User: The target is a UrcA family protein from Pseudoalteromonas.

Target sequence: MKKMIILIASVISIGYYLNAKASQSSFKKETEVKTFSDIYYKIETSSVSIDEIIIGATEFALTMCADRSYQEALGNTVQSCNHHFKMTKDRCASYLIKNSQRFYKDKTKVTLLTERFINCVS

Starting minibinder: SLEEKIRDVLKRYLEMGPQGAFALIMFLKKTYQRHGEENFEIGLEILKELMKDDPELFEYFKSRAEVLVEEYKIAQNN

All structures and binding outcomes here are computed, not measured.

Would you expect the binder substitution Ala23Leu to destabilise the complex?

Advisor: Yes, the complex is likely destabilised. On binder helix 2, leucine keeps alanine's contacts with target Met64 and Tyr70 and also reaches Phe60. Despite the extra contact, the site may have room only for a small side chain.

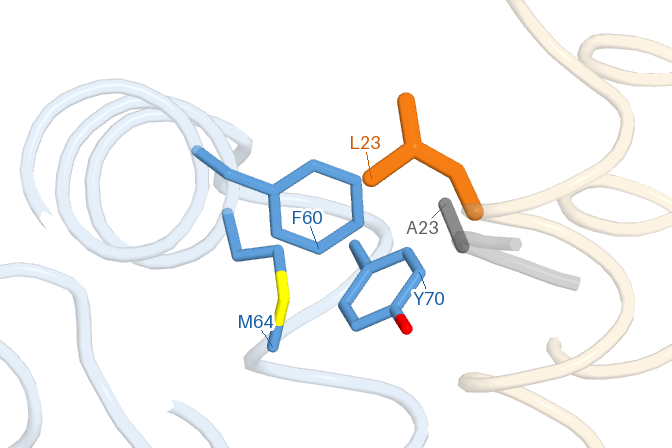
Ala23Leu, with the old side chain gray, the new one orange, and target Phe60, Met64 and Tyr70 blue. Throughout, dashed lines are the polar contacts of just the one model drawn; the text counts only contacts that most of the models share.

User: Would His35Ile bind less well than the best design so far?

Advisor: No, it is predicted to bind about as well. Isoleucine still rests against target Leu74 but loses histidine's hydrogen bond to the Ala73 backbone, which appears dispensable.

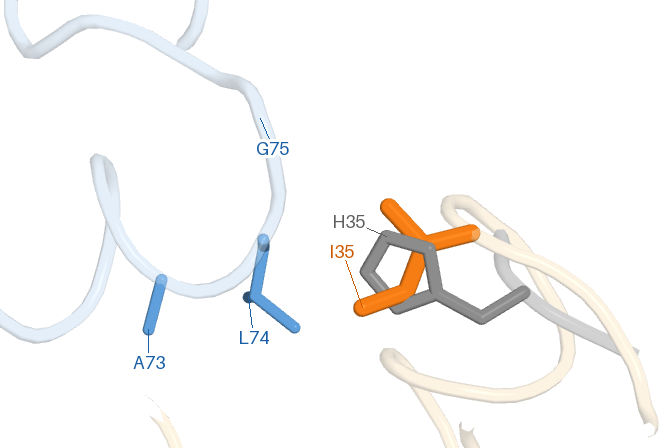
His35Ile beside target Ala73, Leu74 and Gly75.

User: Is Phe27Tyr better, worse or a tie?

Advisor: Far worse, as modelled. This helix 2 residue still meets target Tyr70, Ala73 and Leu74, but the binder shifts and its His35 loses the bond to target Ala73. The added hydroxyl probably suits this hydrophobic patch poorly.

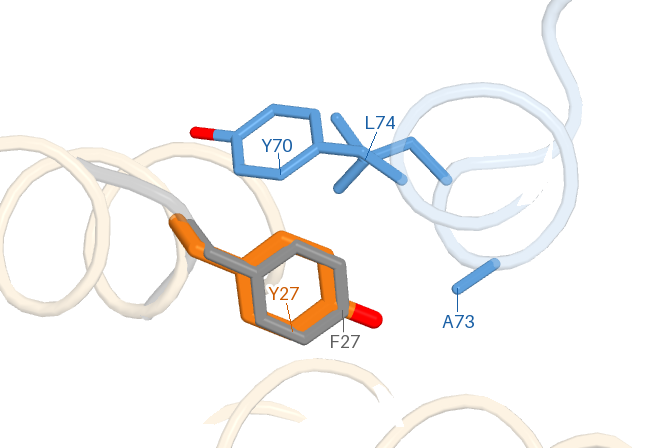
Phe27Tyr beside target Tyr70, Ala73 and Leu74.

User: Will Pro18Trp let the binder engage the target more strongly?

Advisor: No, predicted binding is about as strong. Proline touches target Tyr17, whereas tryptophan touches Ser37 in a shifted pose, with no net benefit.

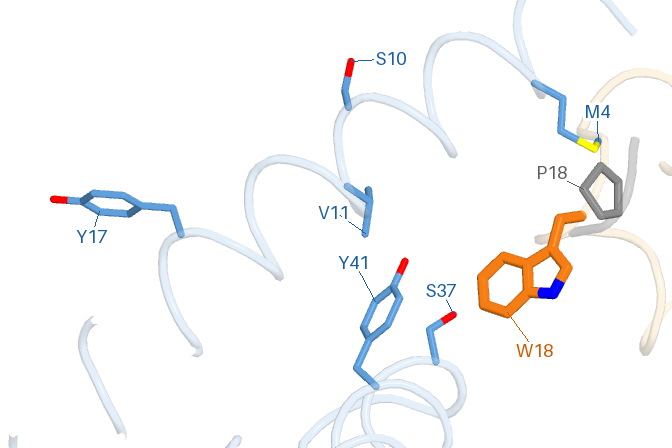
Pro18Trp with target residues including Tyr17, Ser37 and Tyr41.

User: Is Gln33Tyr/His35Met beneficial, detrimental or neutral?

Advisor: Detrimental in the prediction. Binder position 33 only grazes target Ser122 either way. Methionine lies against target Ala73 and Leu74 without histidine's hydrogen bond, and the binder moves. Neither substitution can be blamed alone.

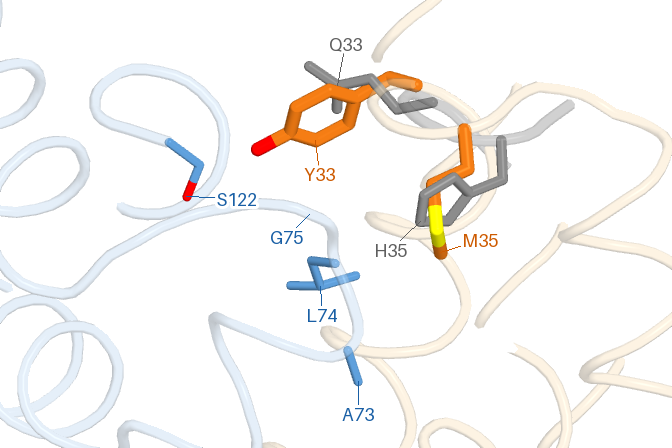
Gln33Tyr/His35Met near target Ala73, Leu74, Gly75 and Ser122.

User: Would you expect Lys5Tyr to destabilise the complex?

Advisor: Yes, it is likely destabilised a great deal. Both side chains contact target Ala73 from helix 1, but the pose changes. A rigid ring may fit less easily than flexible lysine, though the contacts do not explain so large a loss.

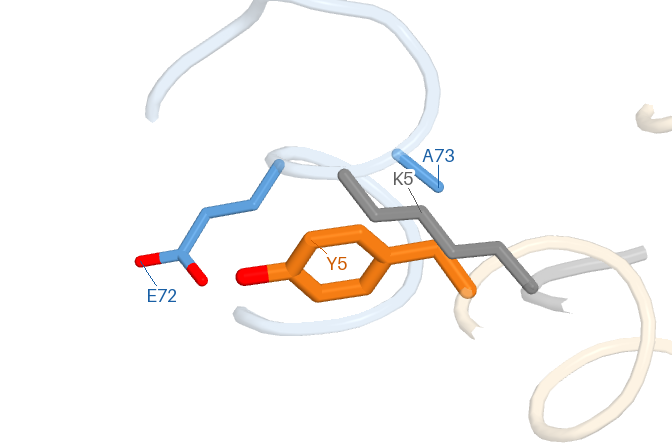
Lys5Tyr beside target Glu72 and Ala73.

User: Would the Phe27Trp/Leu57Ala variant bind less well?

Advisor: Yes, it is predicted to bind less well. Tryptophan keeps phenylalanine's partners, but the binder shifts, losing contacts from its Lys5 and His35 to target Ala73 and from its Arg34 to target Asn76 while gaining others. The larger ring may be responsible, although binder position 57, which has no stable target contact, could matter too.

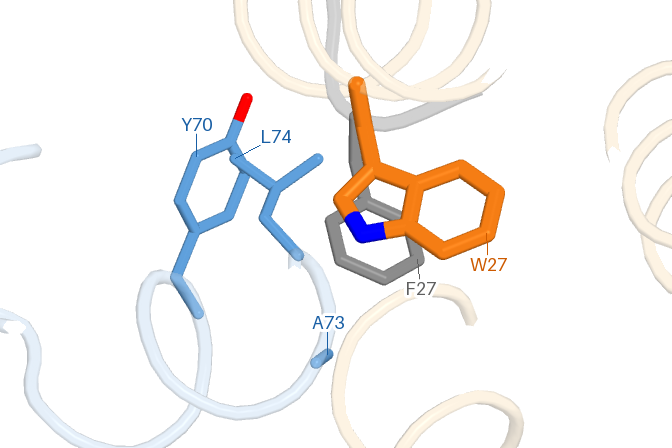
Phe27Trp beside target Tyr70, Ala73 and Leu74.

User: Tag Leu57Val/Leu68Gly as better, worse or a tie.

Advisor: A predicted tie. On helix 4, Val57 now brushes target Ile14, while Gly68 gives up leucine's faint contact with target Asn119. The pose changes, but both positions seem peripheral in this design.

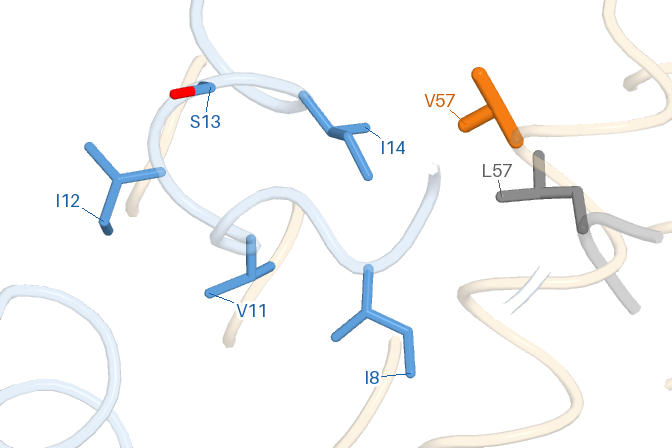
Leu57Val with target residues including Val11, Ile12 and Ile14.

User: Will Glu71Asp make the binder engage more strongly?

Advisor: No, about as strongly, as modelled. Glutamate on helix 4 scarcely reaches target Asn119, so the shorter aspartate probably has little to lose.

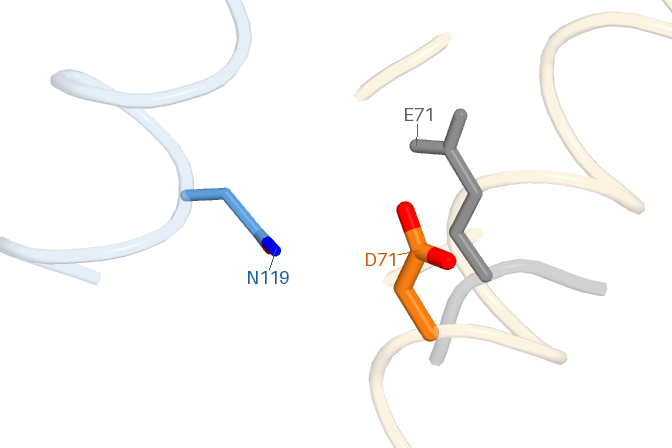
Glu71Asp near target Asn119.

User: Choose a label for Asp53Glu/Tyr60His: beneficial, detrimental or neutral.

Advisor: Neutral in the prediction. Binder loop position 53 has no lasting target contact either way, and position 60 loses only a glancing one with target Ile14. The starting sequence remains the best design so far.

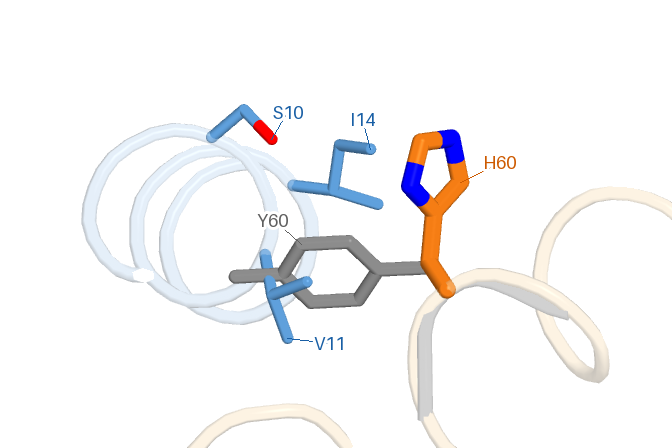
Tyr60His near target Ser10, Val11 and Ile14, with the old binder laid onto the new pose.

User: Would you expect Lys30Leu to destabilise the complex?

Advisor: No, the complex is likely stabilised. Both side chains sit against target Leu74 from helix 2, but leucine plausibly covers that nonpolar surface better, without bringing a charge. Lys30Leu is carried forward.

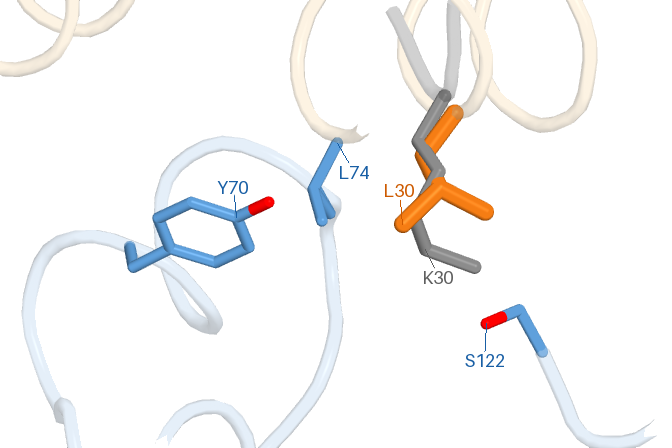
Lys30Leu beside target Tyr70, Leu74 and Ser122.

User: Would adding Arg34Val make it bind less well?

Advisor: Yes, weaker binding is predicted. In the best design so far, binder Arg34 lies against target Leu74 and hydrogen-bonds to Asn76 and the backbones of Leu74 and Gly75. Valine hardly reaches Leu74, and its side chain cannot make those bonds, which probably explains the loss.

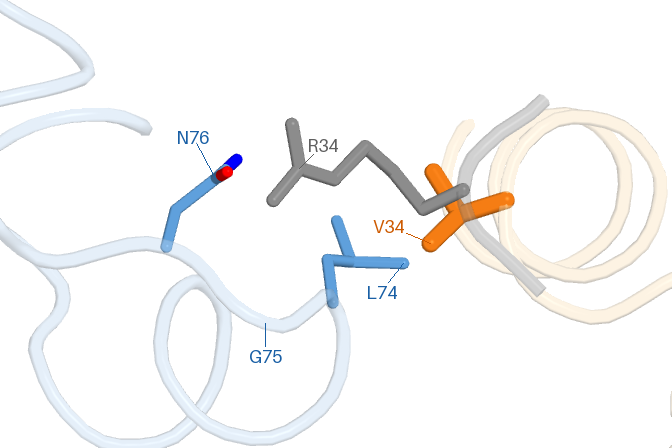
Arg34Val beside target Leu74, Gly75 and Asn76.

User: Is Leu30Val better, worse or a tie?

Advisor: Worse, as computed. Valine still touches target Leu74, but binder Phe22 loses contact with target Ile118. Being nonpolar seems insufficient at position 30, where leucine's reach or greater preference for helices may count.

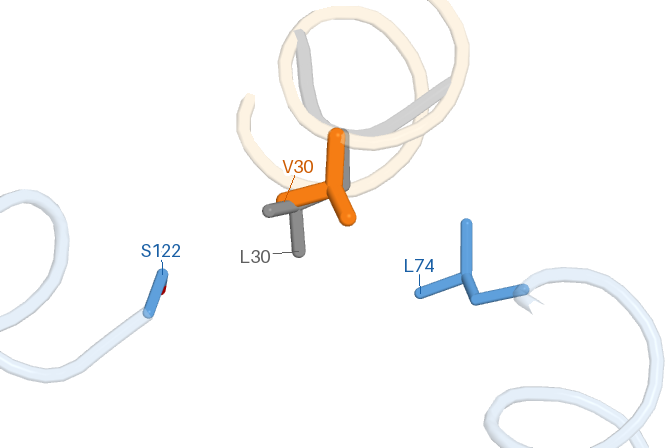
Leu30Val near target Leu74 and Ser122, with the old binder laid onto the new pose.

User: With Leu30 in place, will Phe27Tyr strengthen engagement?

Advisor: No, it is expected to bind far less strongly. Phenylalanine nestles against target Tyr70, Ala73 and Leu74, whereas the tyrosine variant cannot be placed reliably, so its contacts are unknown. The result agrees with the earlier Phe27Tyr variant.

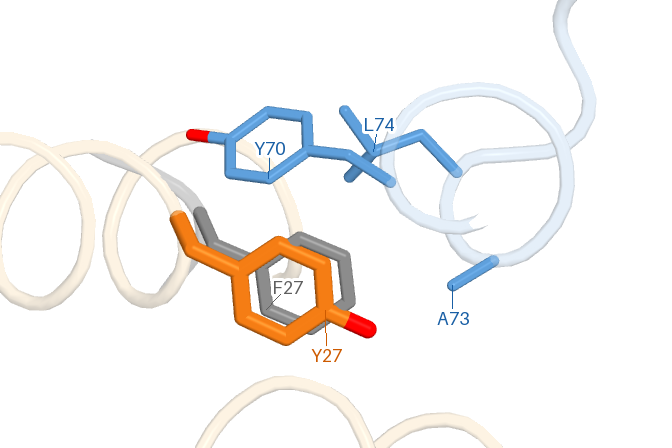
Phe27Tyr with target Tyr70, Ala73 and Leu74.

User: Is Tyr13Trp beneficial, detrimental or neutral?

Advisor: Strongly detrimental in the prediction. On helix 1, tryptophan retains contact with target Tyr70 and a hydrogen bond to Asp67, but lies against Thr63 and Asp67 instead of Met64. Tyrosine may be the better shape for combining that bond with hydrophobic packing.

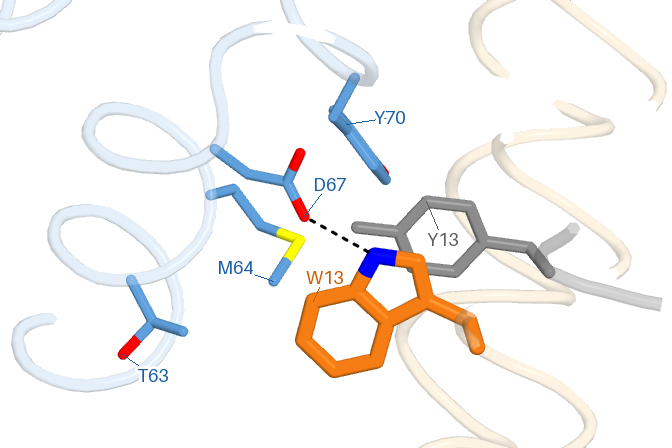
Tyr13Trp beside target Thr63, Met64, Asp67 and Tyr70.

User: Would you expect Phe22Met to destabilise the complex?

Advisor: No, it is likely stabilised a great deal. From helix 2, methionine meets the same target residues as phenylalanine: Phe36, Phe60, Thr114, Glu115 and Ile118. Binder Met26 gains contact with target Asn119, and binder Leu68 with Glu115 and Asn119, while binder His35 leaves target Leu74. The flexible chain may fit this largely hydrophobic site better, letting nearby residues settle against the target. Phe22Met is carried forward.

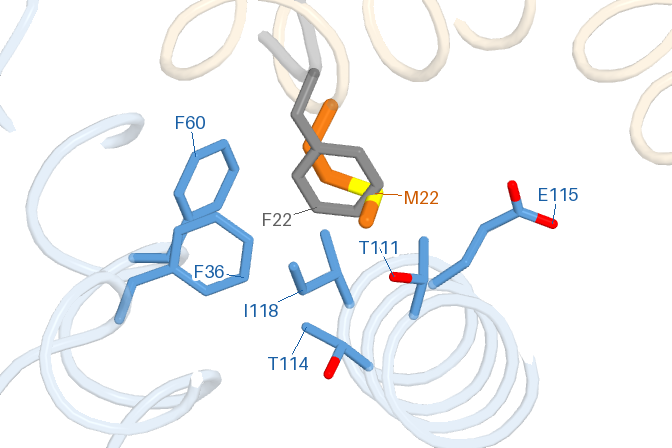
Phe22Met among target Phe36, Phe60, Thr111, Thr114, Glu115 and Ile118.

User: Would Leu14Ala/Phe61Ile bind less well than the best design so far?

Advisor: No, it is predicted to bind better. These positions, on helices 1 and 4, have no stable target contact before or after, so contacts do not explain the gain. Packing within the binder may change. Both substitutions are kept, with their separate effects unknown.

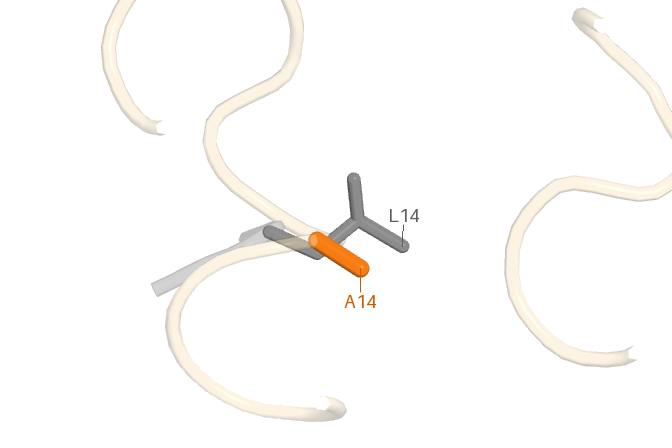
Leu14Ala, with the old binder laid onto the new pose and no target residue close enough to draw.

User: Tag Gln19Met/Leu68Val as better, worse or a tie.

Advisor: A predicted tie, so neither is kept. Binder Met19 picks up a faint contact with target Ser37, while Val68 only skims target Glu115 and Asn119, where leucine packs. Binder Arg64 also gains contact with target Leu112, so small gains and losses may cancel.

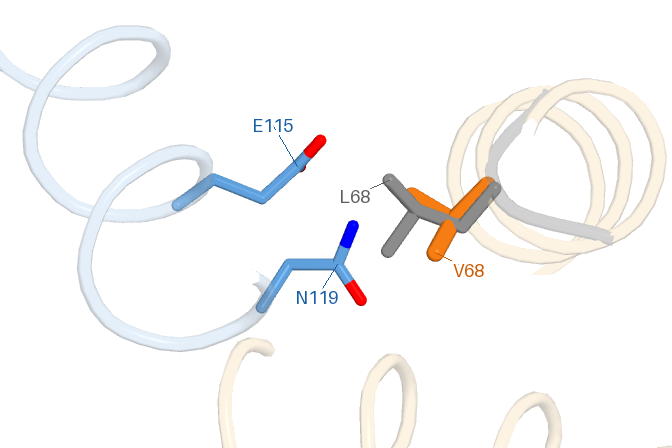
Leu68Val near target Glu115 and Asn119, with the old binder laid onto the new pose.

User: Which design is best overall?

Advisor: The one carrying Leu14Ala/Phe22Met/Lys30Leu/Phe61Ile. It is predicted to bind far better than the start, with a confidently modelled interface.

Final sequence: SLEEKIRDVLKRYAEMGPQGAMALIMFLKLTYQRHGEENFEIGLEILKELMKDDPELFEYIKSRAEVLVEEYKIAQNN

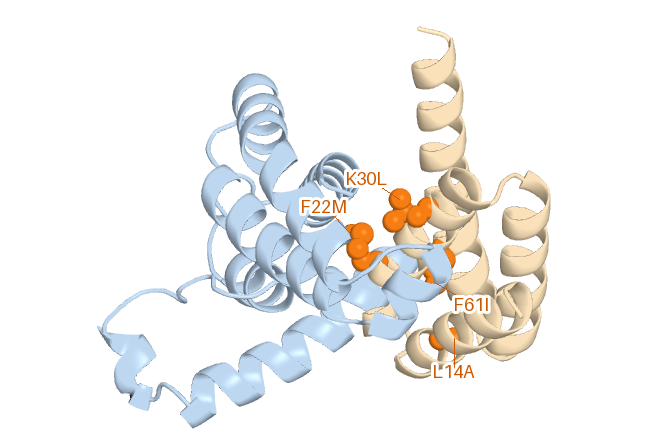
The final complex, with the target pale blue, the binder pale orange and the side chains that differ from the start as orange spheres.

User: What does this target want from a binder?

Advisor: The predictions favor closely fitted nonpolar side chains on binder helix 2: flexible methionine at 22 against target Phe36, Phe60 and Ile118, small alanine at 23, phenylalanine at 27 against target Tyr70, Ala73 and Leu74, and leucine at 30 over target Leu74. They also favor binder Arg34 for bonding to the target's Gly75–Asn76 loop, binder Tyr13 for reaching both target Met64 and Asp67, and lysine over tyrosine at 5.

Salt bridges join binder Arg12, Arg64 and Glu71 to target Asp67, Glu115 and Arg116, respectively, though no variant isolates their worth. Away from the interface, the predictions favor binder Ala14 and Ile61 as a pair.

They argue against bulkier replacements at binder positions 5, 13 and 23, valine at 30 or 34, and a hydroxyl, or possibly a larger ring, at 27.